The target was a bacterial acyl carrier protein: MDRSEILAKIKEVAADKLDADPSDVTEEASFVDDLGADSLDVVELIMGLEDEFGIEISDEEAEKIRTVGDAVTFIAAQK

The starting binder was an antibody Fv: VH: DVKLVESGGGLVKLGGSLKLSCAASGFTSKYSLMSWVRQTPEKRLELVAVILELGGEIYYPDTVKGRFTISRDNAQNTLYLQMSSLKSEDTALYYCARFELSLYGIFDYWGQGTTLTVSS VL: DVVMTQTPLSLPVSLGDQASISCRSSQSVLRGGRQNMLHWYLQKPGQSPKLLIYKVSNRASGVPDRFSGSGSGTDFTLKISRVEAEDLGVYFCSQQLGLSETFGGGTKLEIK

In silico complex, binder last:
């Protein structure tokens, strides 16, 4: 799965969990600072990514995911 | 089944210290909050401390910040509340609570509470 | 601090009545175009609080469909379409901002 396919699915998860406009969901966007996620939104986002991609994200891995691009990079590495 | 059992409550003098414990069983999810919520003699509910399992973020309201410390021991599946500089307004029934976020909704679990009485 | 104000403080009913409880927040609970974490709890006599409704209108597991929540902005309502004996107790609303949570003063639902 290439980065553009991963990004498209992350836009779906962000729209669902954060009510984020897809045009704002760029690889540079911070979930907290740019997309308005609070601490509980981040938990729901991580759960949504695990569900969408059929993966497990450890506590340590979740802490490294701050931007959309971080999520794309992490998910691409699982494939 | 999740079960929470608080202990450590008692009578403490003004300015004193006390540590509460909450033994948890059945806990399996990293997608949860563990909290201490107190119920005052007037029956009001107040959050006094919370820890987010994912990442370990902690919050205290201003009423207890600097006096109370939440912590956990995952090896023993136990949540703690260290209280110091106790005031009369800290007299309450202290609940340990867990809020588990899942794809199927939010599930909450509460203990029966342990009583702290602060006397002059 | 977000202040949550509940009305009424006491709500006497007969079994089978409809009941309605109001919760008002001191600040808007809409964030990013979505509802805030506005919750309702029931504390039955001699028991711990228990989540009833989360995120304004979602029933917690095992909560009957006679319970419904609604509202937006600063005004929220819990409705019980047909009160049963097991519904008696004190209802609390709460508002959650991130990890911060504040509770309303409670509404006691009791038999008249």
């Amino acid at each position: 799965m290439d980065r553009s396919e991963i990004l498209a699915k992350i836009k779906e998860v962000a729209a669902d969990k954060l009510d984020a406009d897809p045009s704002d969901v760029t690889e540079e966007a911070s979930f907290v600072d740019d997309l308005g996620a609070d601490s509980l939104d981040v938990v729901e986002l991580i759960m949504g990514l695990e569900d969408e991609f059929g993966i497990e994200i450890s506590d340590e891995e979740a802490e490294k995911i701050r931007t959309v691009g971080d999520a794309v990079t992490f998910i691409a590495a699982q494939k | 089944d999740v079960k929470l059992v608080e202990s450590g409550g008692g009578l403490v003098k003004l300015g004193g210290s006390l540590k509460l414990s909450c033994a948890a069983s059945g806990f399996t999810s990293k997608y949860s909050l563990m909290s201490w919520v107190r119920q005052t003699p007037e029956k009001r509910l107040e959050l006094v401390a919370v820890i987010l399992e994912l990442g370990g973020e902690i919050y205290y309201p201003d009423t207890v910040k600097g006096r109370f410390t939440i912590s956990r021991d995952n090896a023993q599946n136990t949540l703690y509340l260290q209280m110091s500089s106790l005031k009369s307004e800290d007299t309450a029934l202290y609940y340990c609570a867990r809020f588990e976020l899942s794809l199927y909704g939010i599930f909450d679990y509460w203990g029966q509470g342990t009583t702290l009485t602060v006397s002059s | 601090d977000v202040v949550m104000t509940q009305t009424p403080l006491s709500l006497p009913v007969s079994l089978g009545d409809q009941a309605s409880i109001s919760c008002r927040s001191s600040q808007s609970v809409l964030r990013g175009g979505r509802q805030n974490m506005l919750h309702w709890y029931l504390q039955k006599p001699g028991q711990s609080p228990k989540l009833l409704i989360y995120k304004v209108s979602n029933r917690a597991s095992g909560v009957p469909d006679r319970f419904s929540g609604s509202g937006s902005g600063t005004d929220f309502t819990l409705k019980i379409s047909r009160v049963e004996a097991e519904d008696l107790g004190v209802y609390f609303c709460s508002q959650q901002l991130g990890l911060s949570e504040t509770f309303g003063g409670g509404t006691k639902l009791e038999i008249k």

The site lay mainly on a target helix, where hydrophobic Leu40, Val43, Ile46 and Met47 sat among acidic Asp41, Glu44, Glu50 and Asp51, with Asp38 and Asp59 nearby. Numbering is sequential along each chain, and residues without a heavy-chain or light-chain label are the target's. Every structure and outcome here was computed, with no assay behind it. Each variant was built from, and compared with, the incumbent, the best design so far.

## Variant 1

Changing heavy-chain leucine 54 to glutamate, leucine 101 to tyrosine and serine 102 to glutamate was predicted to be very harmful. Heavy-chain Leu54 had rested against Val43, Asp59 and Ala62. Glutamate gave up that packing and brought negative charge near Asp59, probably outweighing the tyrosine's added reach to Leu40.

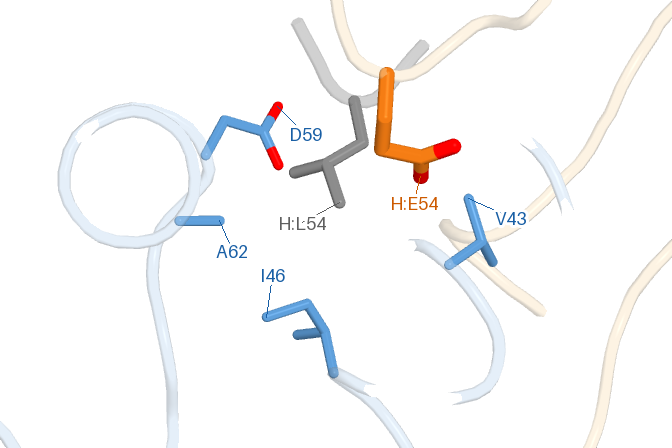
Heavy-chain leucine 54 to glutamate near Val43, Asp59 and Ala62, with the old side chain gray, the new orange and target residues blue. The close-ups each come from a single predicted structure, whose polar contacts are dashed; some don't hold up in repeat predictions, and the text doesn't count them.

## Variant 2

Heavy-chain leucine 54 to isoleucine, serine 102 to aspartate and leucine 103 to glycine, with light-chain glycine 33 to aspartate, were predicted to be severely harmful. Isoleucine, though hydrophobic, lost Val43, suggesting that shape mattered. Glycine left Asp51 uncovered, and both aspartates added negative charge beside an acidic target.

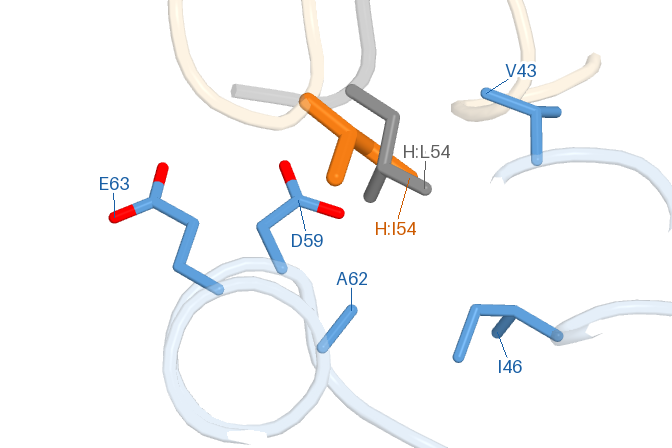
Heavy-chain leucine 54 to isoleucine, with Val43, Asp59, Ala62 and Glu63.

## Variant 3

Heavy-chain lysine 30 to leucine, glutamate 53 to valine and serine 102 to glutamine, plus light-chain arginine 34 to leucine, were predicted to be harmful. The lysine's salt bridge to Glu50 and hydrogen bond to the Ile57 backbone disappeared, as did the arginine's bridge to Asp41. Leucines lying against Asp59 and Asp19 seemed poor substitutes for paired charges.

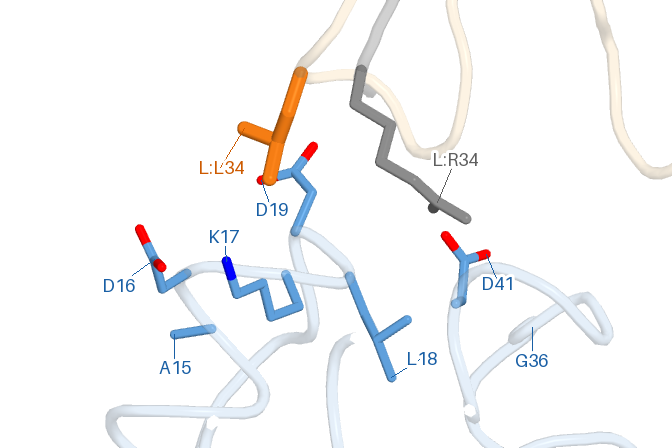
Light-chain arginine 34 to leucine, with Leu18, Asp19, Gly36 and Asp41.

## Variant 4

Heavy-chain glutamate 57 to leucine and light-chain lysine 55 to leucine were together predicted to be strongly harmful. The first removed a hydrogen bond to Ser39, the second a salt bridge to Glu44. Neither leucine found compensating packing.

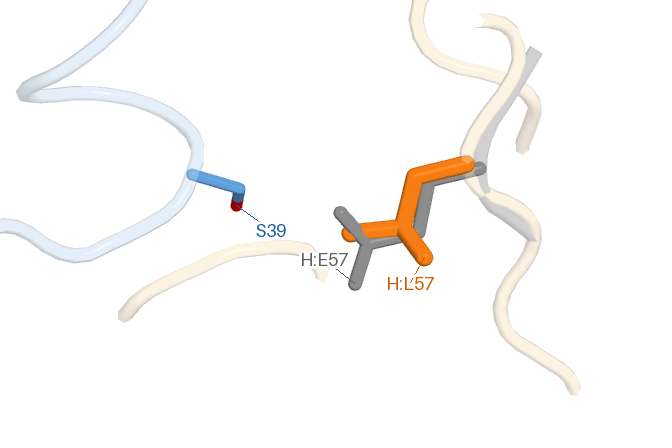
Heavy-chain glutamate 57 to leucine beside Ser39.

## Variant 5

For heavy-chain lysine 30 to tyrosine with leucine 33 to methionine, the predicted effect was harmful. Tyrosine kept the bond to the Ile57 backbone and lay against Ser58 and Asp59, but had no charge to offer Glu50. The more flexible methionine lost the leucine's contact with Leu40.

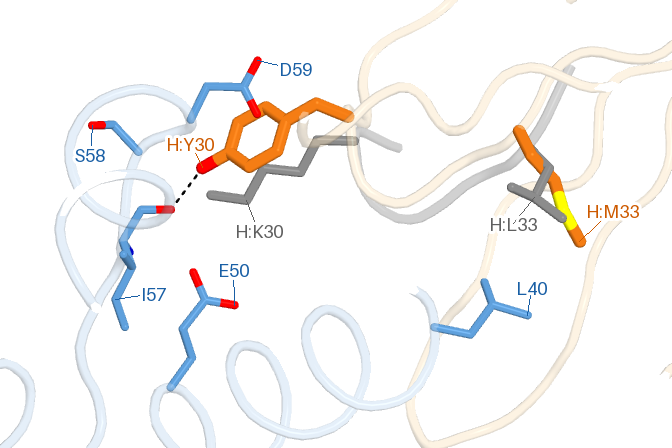
Heavy-chain lysine 30 to tyrosine and leucine 33 to methionine, with Leu40, Glu50, Ile57 and Asp59.

## Variant 6

Heavy-chain serine 102 to isoleucine and light-chain methionine 37 to arginine were predicted to be helpful, and became the incumbent. Methionine had only grazed Leu40. Arginine packed against it and bridged to Asp38 and Asp41, its hydrocarbon stem and charged tip suiting this mixed surface. That was the likelier source of the gain, since isoleucine, like serine, only brushed Met47. The improvement came despite heavy-chain Lys30 losing its Glu50 bridge.

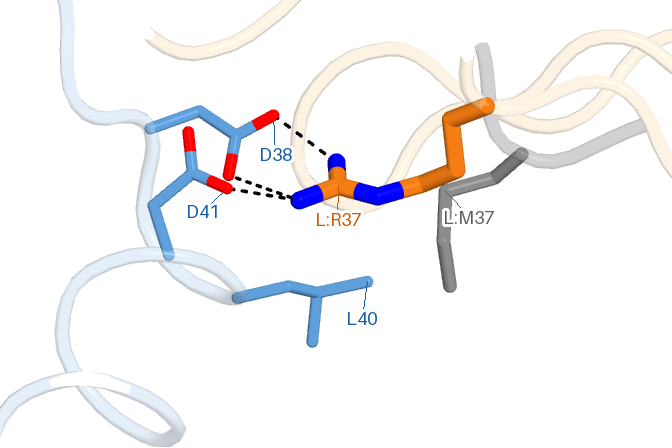
Light-chain methionine 37 to arginine, with Asp38, Leu40 and Asp41.

## Variant 7

Heavy-chain tyrosine 31 to phenylalanine, phenylalanine 99 to leucine and isoleucine 102 to threonine were predicted to be helpful and were carried forward. The new ring still covered Val43, Ile46, Met47 and Glu50 but could not hydrogen-bond to Glu50. Heavy-chain Lys30 regained its bridge there, perhaps because the hydroxyl no longer competed, and heavy-chain Leu54 reached Ile46. The other two edits made little or no contact, so their share was unclear.

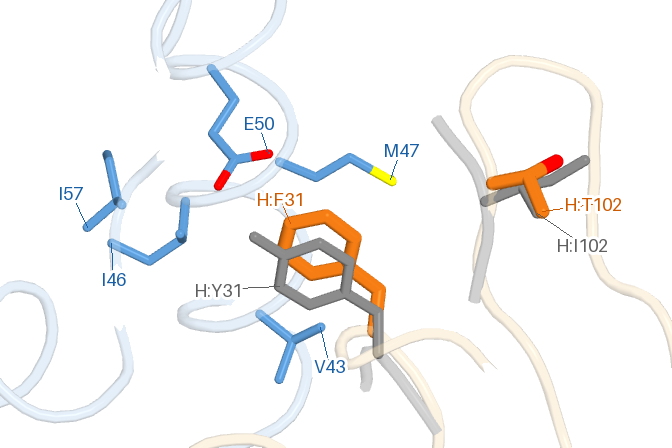
Heavy-chain tyrosine 31 to phenylalanine and isoleucine 102 to threonine, with Val43, Ile46, Met47 and Glu50.

## Variant 8

Heavy-chain leucine 33 to tryptophan, with light-chain arginine 31 to glycine and glutamine 96 to glutamate, was predicted to be very harmful. No reliable binding pose emerged. The arginine had bridged to Asp38 and Asp41, and the other two residues had bordered Leu40, so lost attraction, crowding and added negative charge were all possible causes.

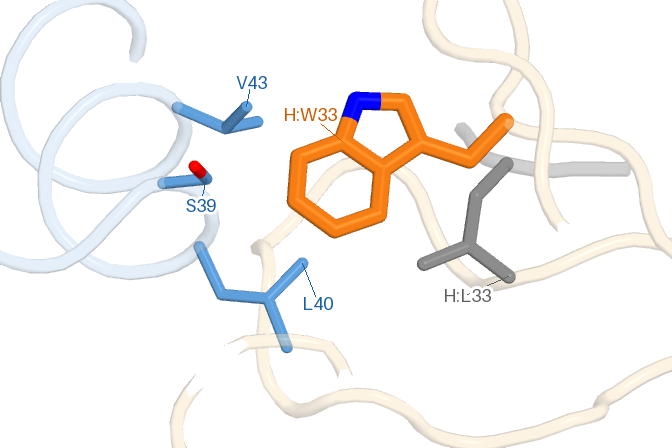
Heavy-chain leucine 33 to tryptophan, laid onto the incumbent's pose near Ser39, Leu40 and Val43.

## Variant 9

Combining heavy-chain phenylalanine 31 to leucine, glycine 55 to leucine and leucine 103 to phenylalanine had a large, harmful predicted effect. Heavy-chain Leu31, smaller than the ring, no longer reached Ile46 or Glu50, and neighbouring heavy-chain Lys30 lost both polar links. Heavy-chain Phe103 kept Asp51 but left Met47, while heavy-chain Leu55 merely skimmed Glu63.

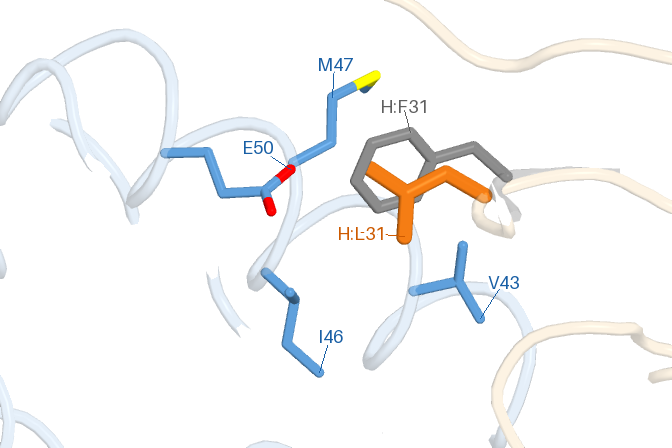
Heavy-chain phenylalanine 31 to leucine, with Val43, Ile46, Met47 and Glu50.

## Variant 10

Heavy-chain phenylalanine 31 to tyrosine and leucine 33 to arginine were predicted to be severely harmful. The complex could not be modelled with confidence. Tyrosine had been accommodated earlier, so suspicion fell on the arginine, a long, charged side chain introduced near hydrophobic Leu40.

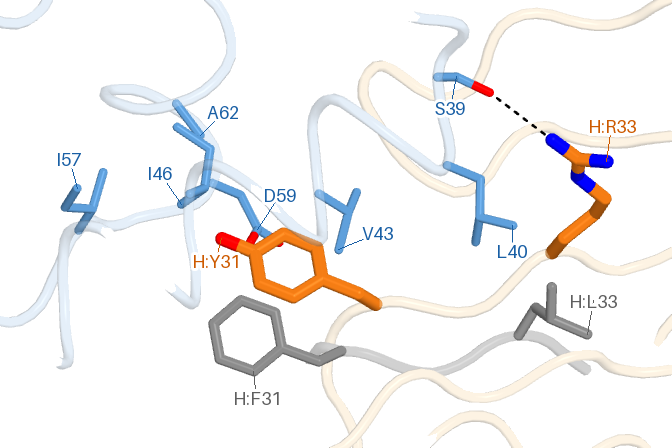
Heavy-chain phenylalanine 31 to tyrosine and leucine 33 to arginine, with Leu40, Val43 and Ile46.

## Variant 11

Pairing heavy-chain phenylalanine 31 to histidine with glycine 55 to leucine was predicted to be harmful. The smaller, polar ring hydrogen-bonded to Glu50 but lost Ile46. The new leucine settled against Asp59 and Glu63, while heavy-chain Leu54 left Ile46 and Ala62. Thinner hydrophobic coverage plausibly explained the decline.

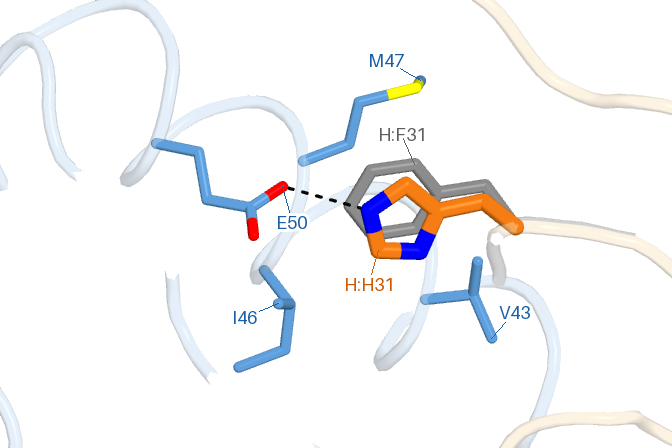
Heavy-chain phenylalanine 31 to histidine, with Val43, Ile46, Met47 and Glu50.

## Variant 12

Heavy-chain lysine 30 to glutamine and leucine 103 to tyrosine were predicted to be markedly harmful. Neutral glutamine kept neither the Glu50 bridge nor the Ile57 bond. Tyrosine, like phenylalanine before it, touched Asp51 but gave up Met47, suggesting that a ring fitted poorly there.

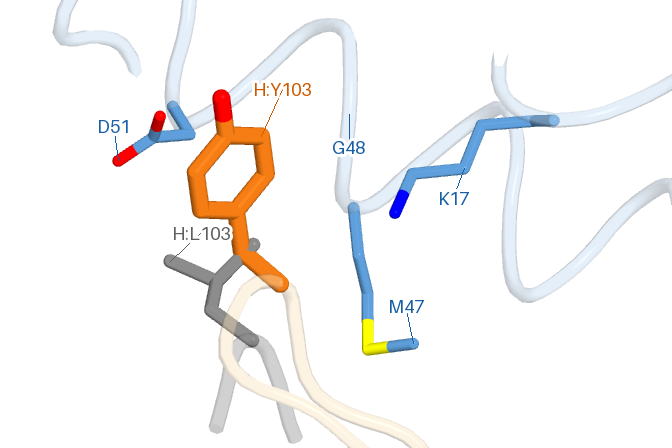
Heavy-chain leucine 103 to tyrosine, with Lys17, Met47 and Asp51.

## Variant 13

Heavy-chain phenylalanine 31 to lysine, leucine 52 to alanine and glutamate 57 to lysine, plus light-chain glycine 98 to glutamine, were predicted to be very harmful. No dependable pose was found. The replaced residues had covered Val43 and its neighbours and hydrogen-bonded to Ser39 and Asp38. Extra positive charge apparently could not make up for disturbing them.

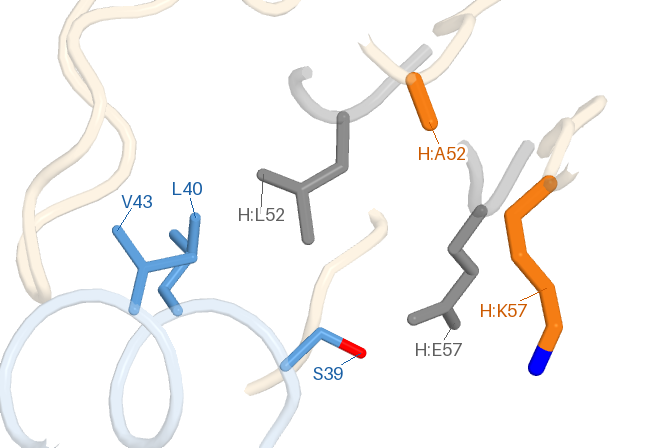
Heavy-chain glutamate 57 to lysine and leucine 52 to alanine, laid onto the incumbent's pose near Ser39, Leu40 and Val43.

## Variant 14

Heavy-chain glycine 55 to leucine, with light-chain glutamine 35 to proline, asparagine 36 to glutamine and glutamine 96 to histidine, was predicted to be helpful and gave a new incumbent. Glycine had scarcely met Asp59. Leucine now packed against Val42 and Ala62, hydrophobic partners it had missed in variants 9 and 11, so its value probably depended on context. Histidine kept the Leu40 contact. The other two edits made no stable contact, and any contribution from them was presumably indirect.

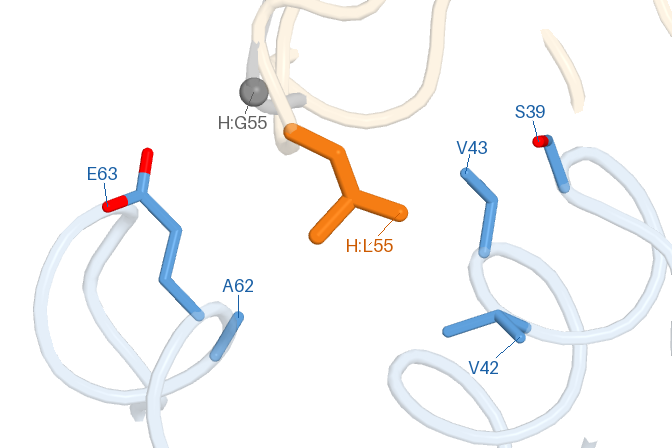
Heavy-chain glycine 55 to leucine, with Val42, Ala62 and Glu63.

## Variant 15

Reverting heavy-chain phenylalanine 31 to tyrosine, light-chain arginine 37 to methionine and light-chain histidine 96 to glutamine was predicted to be harmful. Tyrosine kept the ring's packing and restored a Glu50 hydrogen bond. However, the arginine's bridges to Asp38 and Asp41 vanished, and both light-chain positions, along with light-chain Leu99, loosened from Leu40. Those losses seemed the likelier cause.

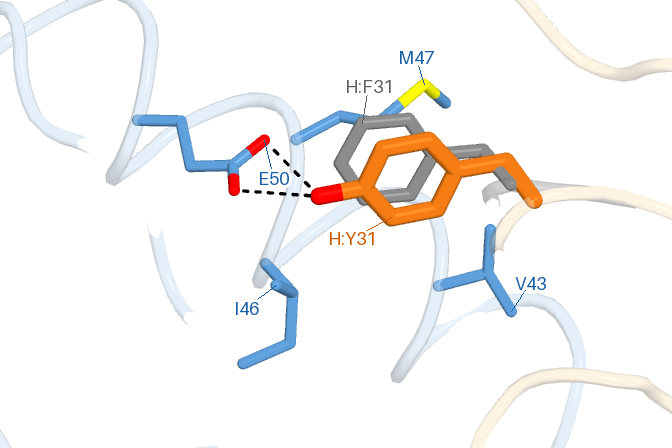
Heavy-chain phenylalanine 31 to tyrosine, with Val43, Ile46, Met47 and Glu50.

## Variant 16

With heavy-chain leucine 54 to asparagine and leucine 103 to threonine, the prediction was harmful. Asparagine kept Val43 and hydrogen-bonded to Asp59 but lost Ile46 and Ala62. The shorter threonine left Asp51 and only grazed Met47. The new bond apparently did not repay the lost packing.

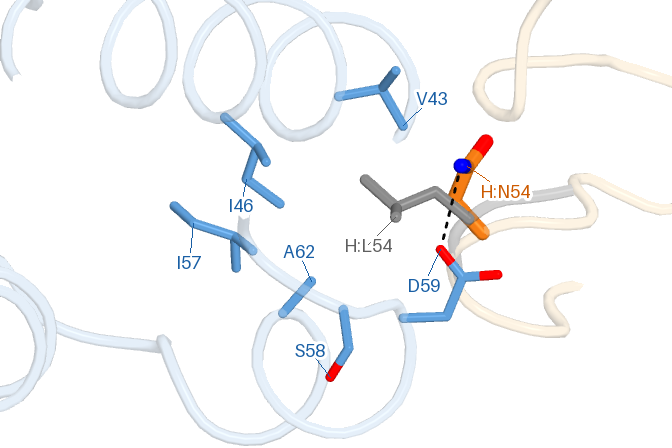
Heavy-chain leucine 54 to asparagine, with Val43, Ile46, Asp59 and Ala62.

## Variant 17

Heavy-chain phenylalanine 31 to tyrosine, leucine 33 to alanine and glutamate 53 to tryptophan, with light-chain arginine 31 to lysine, were predicted to be strongly harmful. Lysine kept the Asp41 bridge and added Asp38, but alanine fell short of Leu40, tyrosine held only Met47, and tryptophan gained nothing. Tyrosine had packed fully elsewhere, so the accompanying edits may have displaced it.

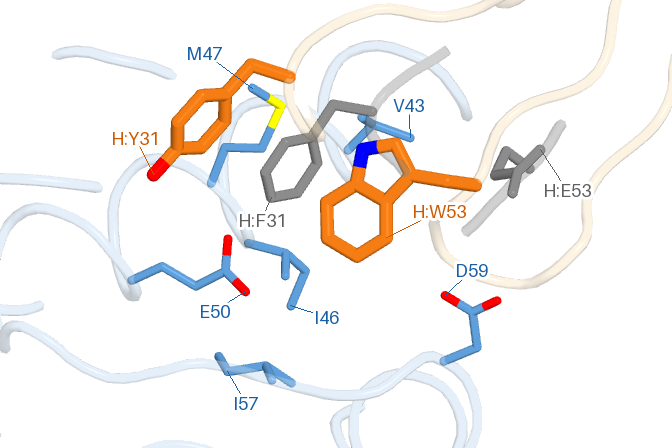
Heavy-chain phenylalanine 31 to tyrosine and glutamate 53 to tryptophan, with Val43, Met47, Glu50 and Asp59.

## The resulting design

Variant 14, which included the edits of variants 6 and 7, was the best overall, with a confidently modelled interface and a large predicted gain over the start: VH: DVKLVESGGGLVKLGGSLKLSCAASGFTSKFSLMSWVRQTPEKRLELVAVILELLGEIYYPDTVKGRFTISRDNAQNTLYLQMSSLKSEDTALYYCARLELTLYGIFDYWGQGTTLTVSS VL: DVVMTQTPLSLPVSLGDQASISCRSSQSVLRGGRPQRLHWYLQKPGQSPKLLIYKVSNRASGVPDRFSGSGSGTDFTLKISRVEAEDLGVYFCSQHLGLSETFGGGTKLEIK

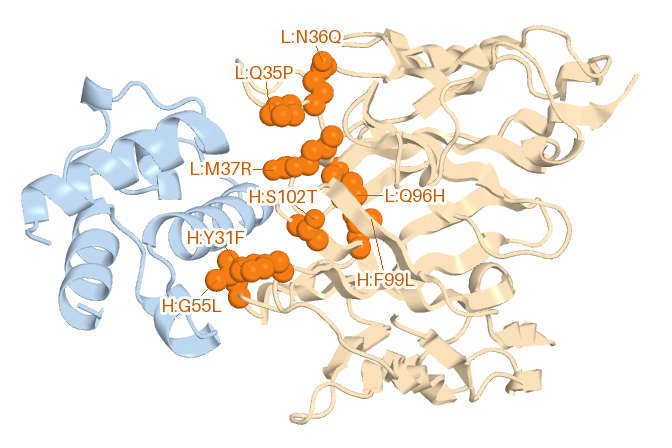
The final complex, with the target pale blue, the binder pale orange and side chains differing from the start as orange spheres.

The predictions favored close hydrophobic cover of the target helix. Heavy-chain Phe31 spanned Val43, Ile46 and Met47, supported by heavy-chain leucines at 52, 54 and 103 and, in this context, at 55 against Val42. Heavy-chain Leu33 and light-chain His96 and Leu99 surrounded Leu40.

Around that patch, they favored positive charges aimed at particular acids: light-chain Arg31, Arg34 and Arg37 at Asp41, the last also at Asp38, light-chain Lys55 at Glu44, and heavy-chain Lys30 at Glu50. Heavy-chain Glu57 supplied a hydrogen bond to Ser39.

Although no edit was tested alone, the predictions argued against adding acids, neutralizing the salt bridges, putting charge on the hydrophobic patch, or replacing the leucines at heavy-chain 33, 54 and 103, even with other hydrophobic residues.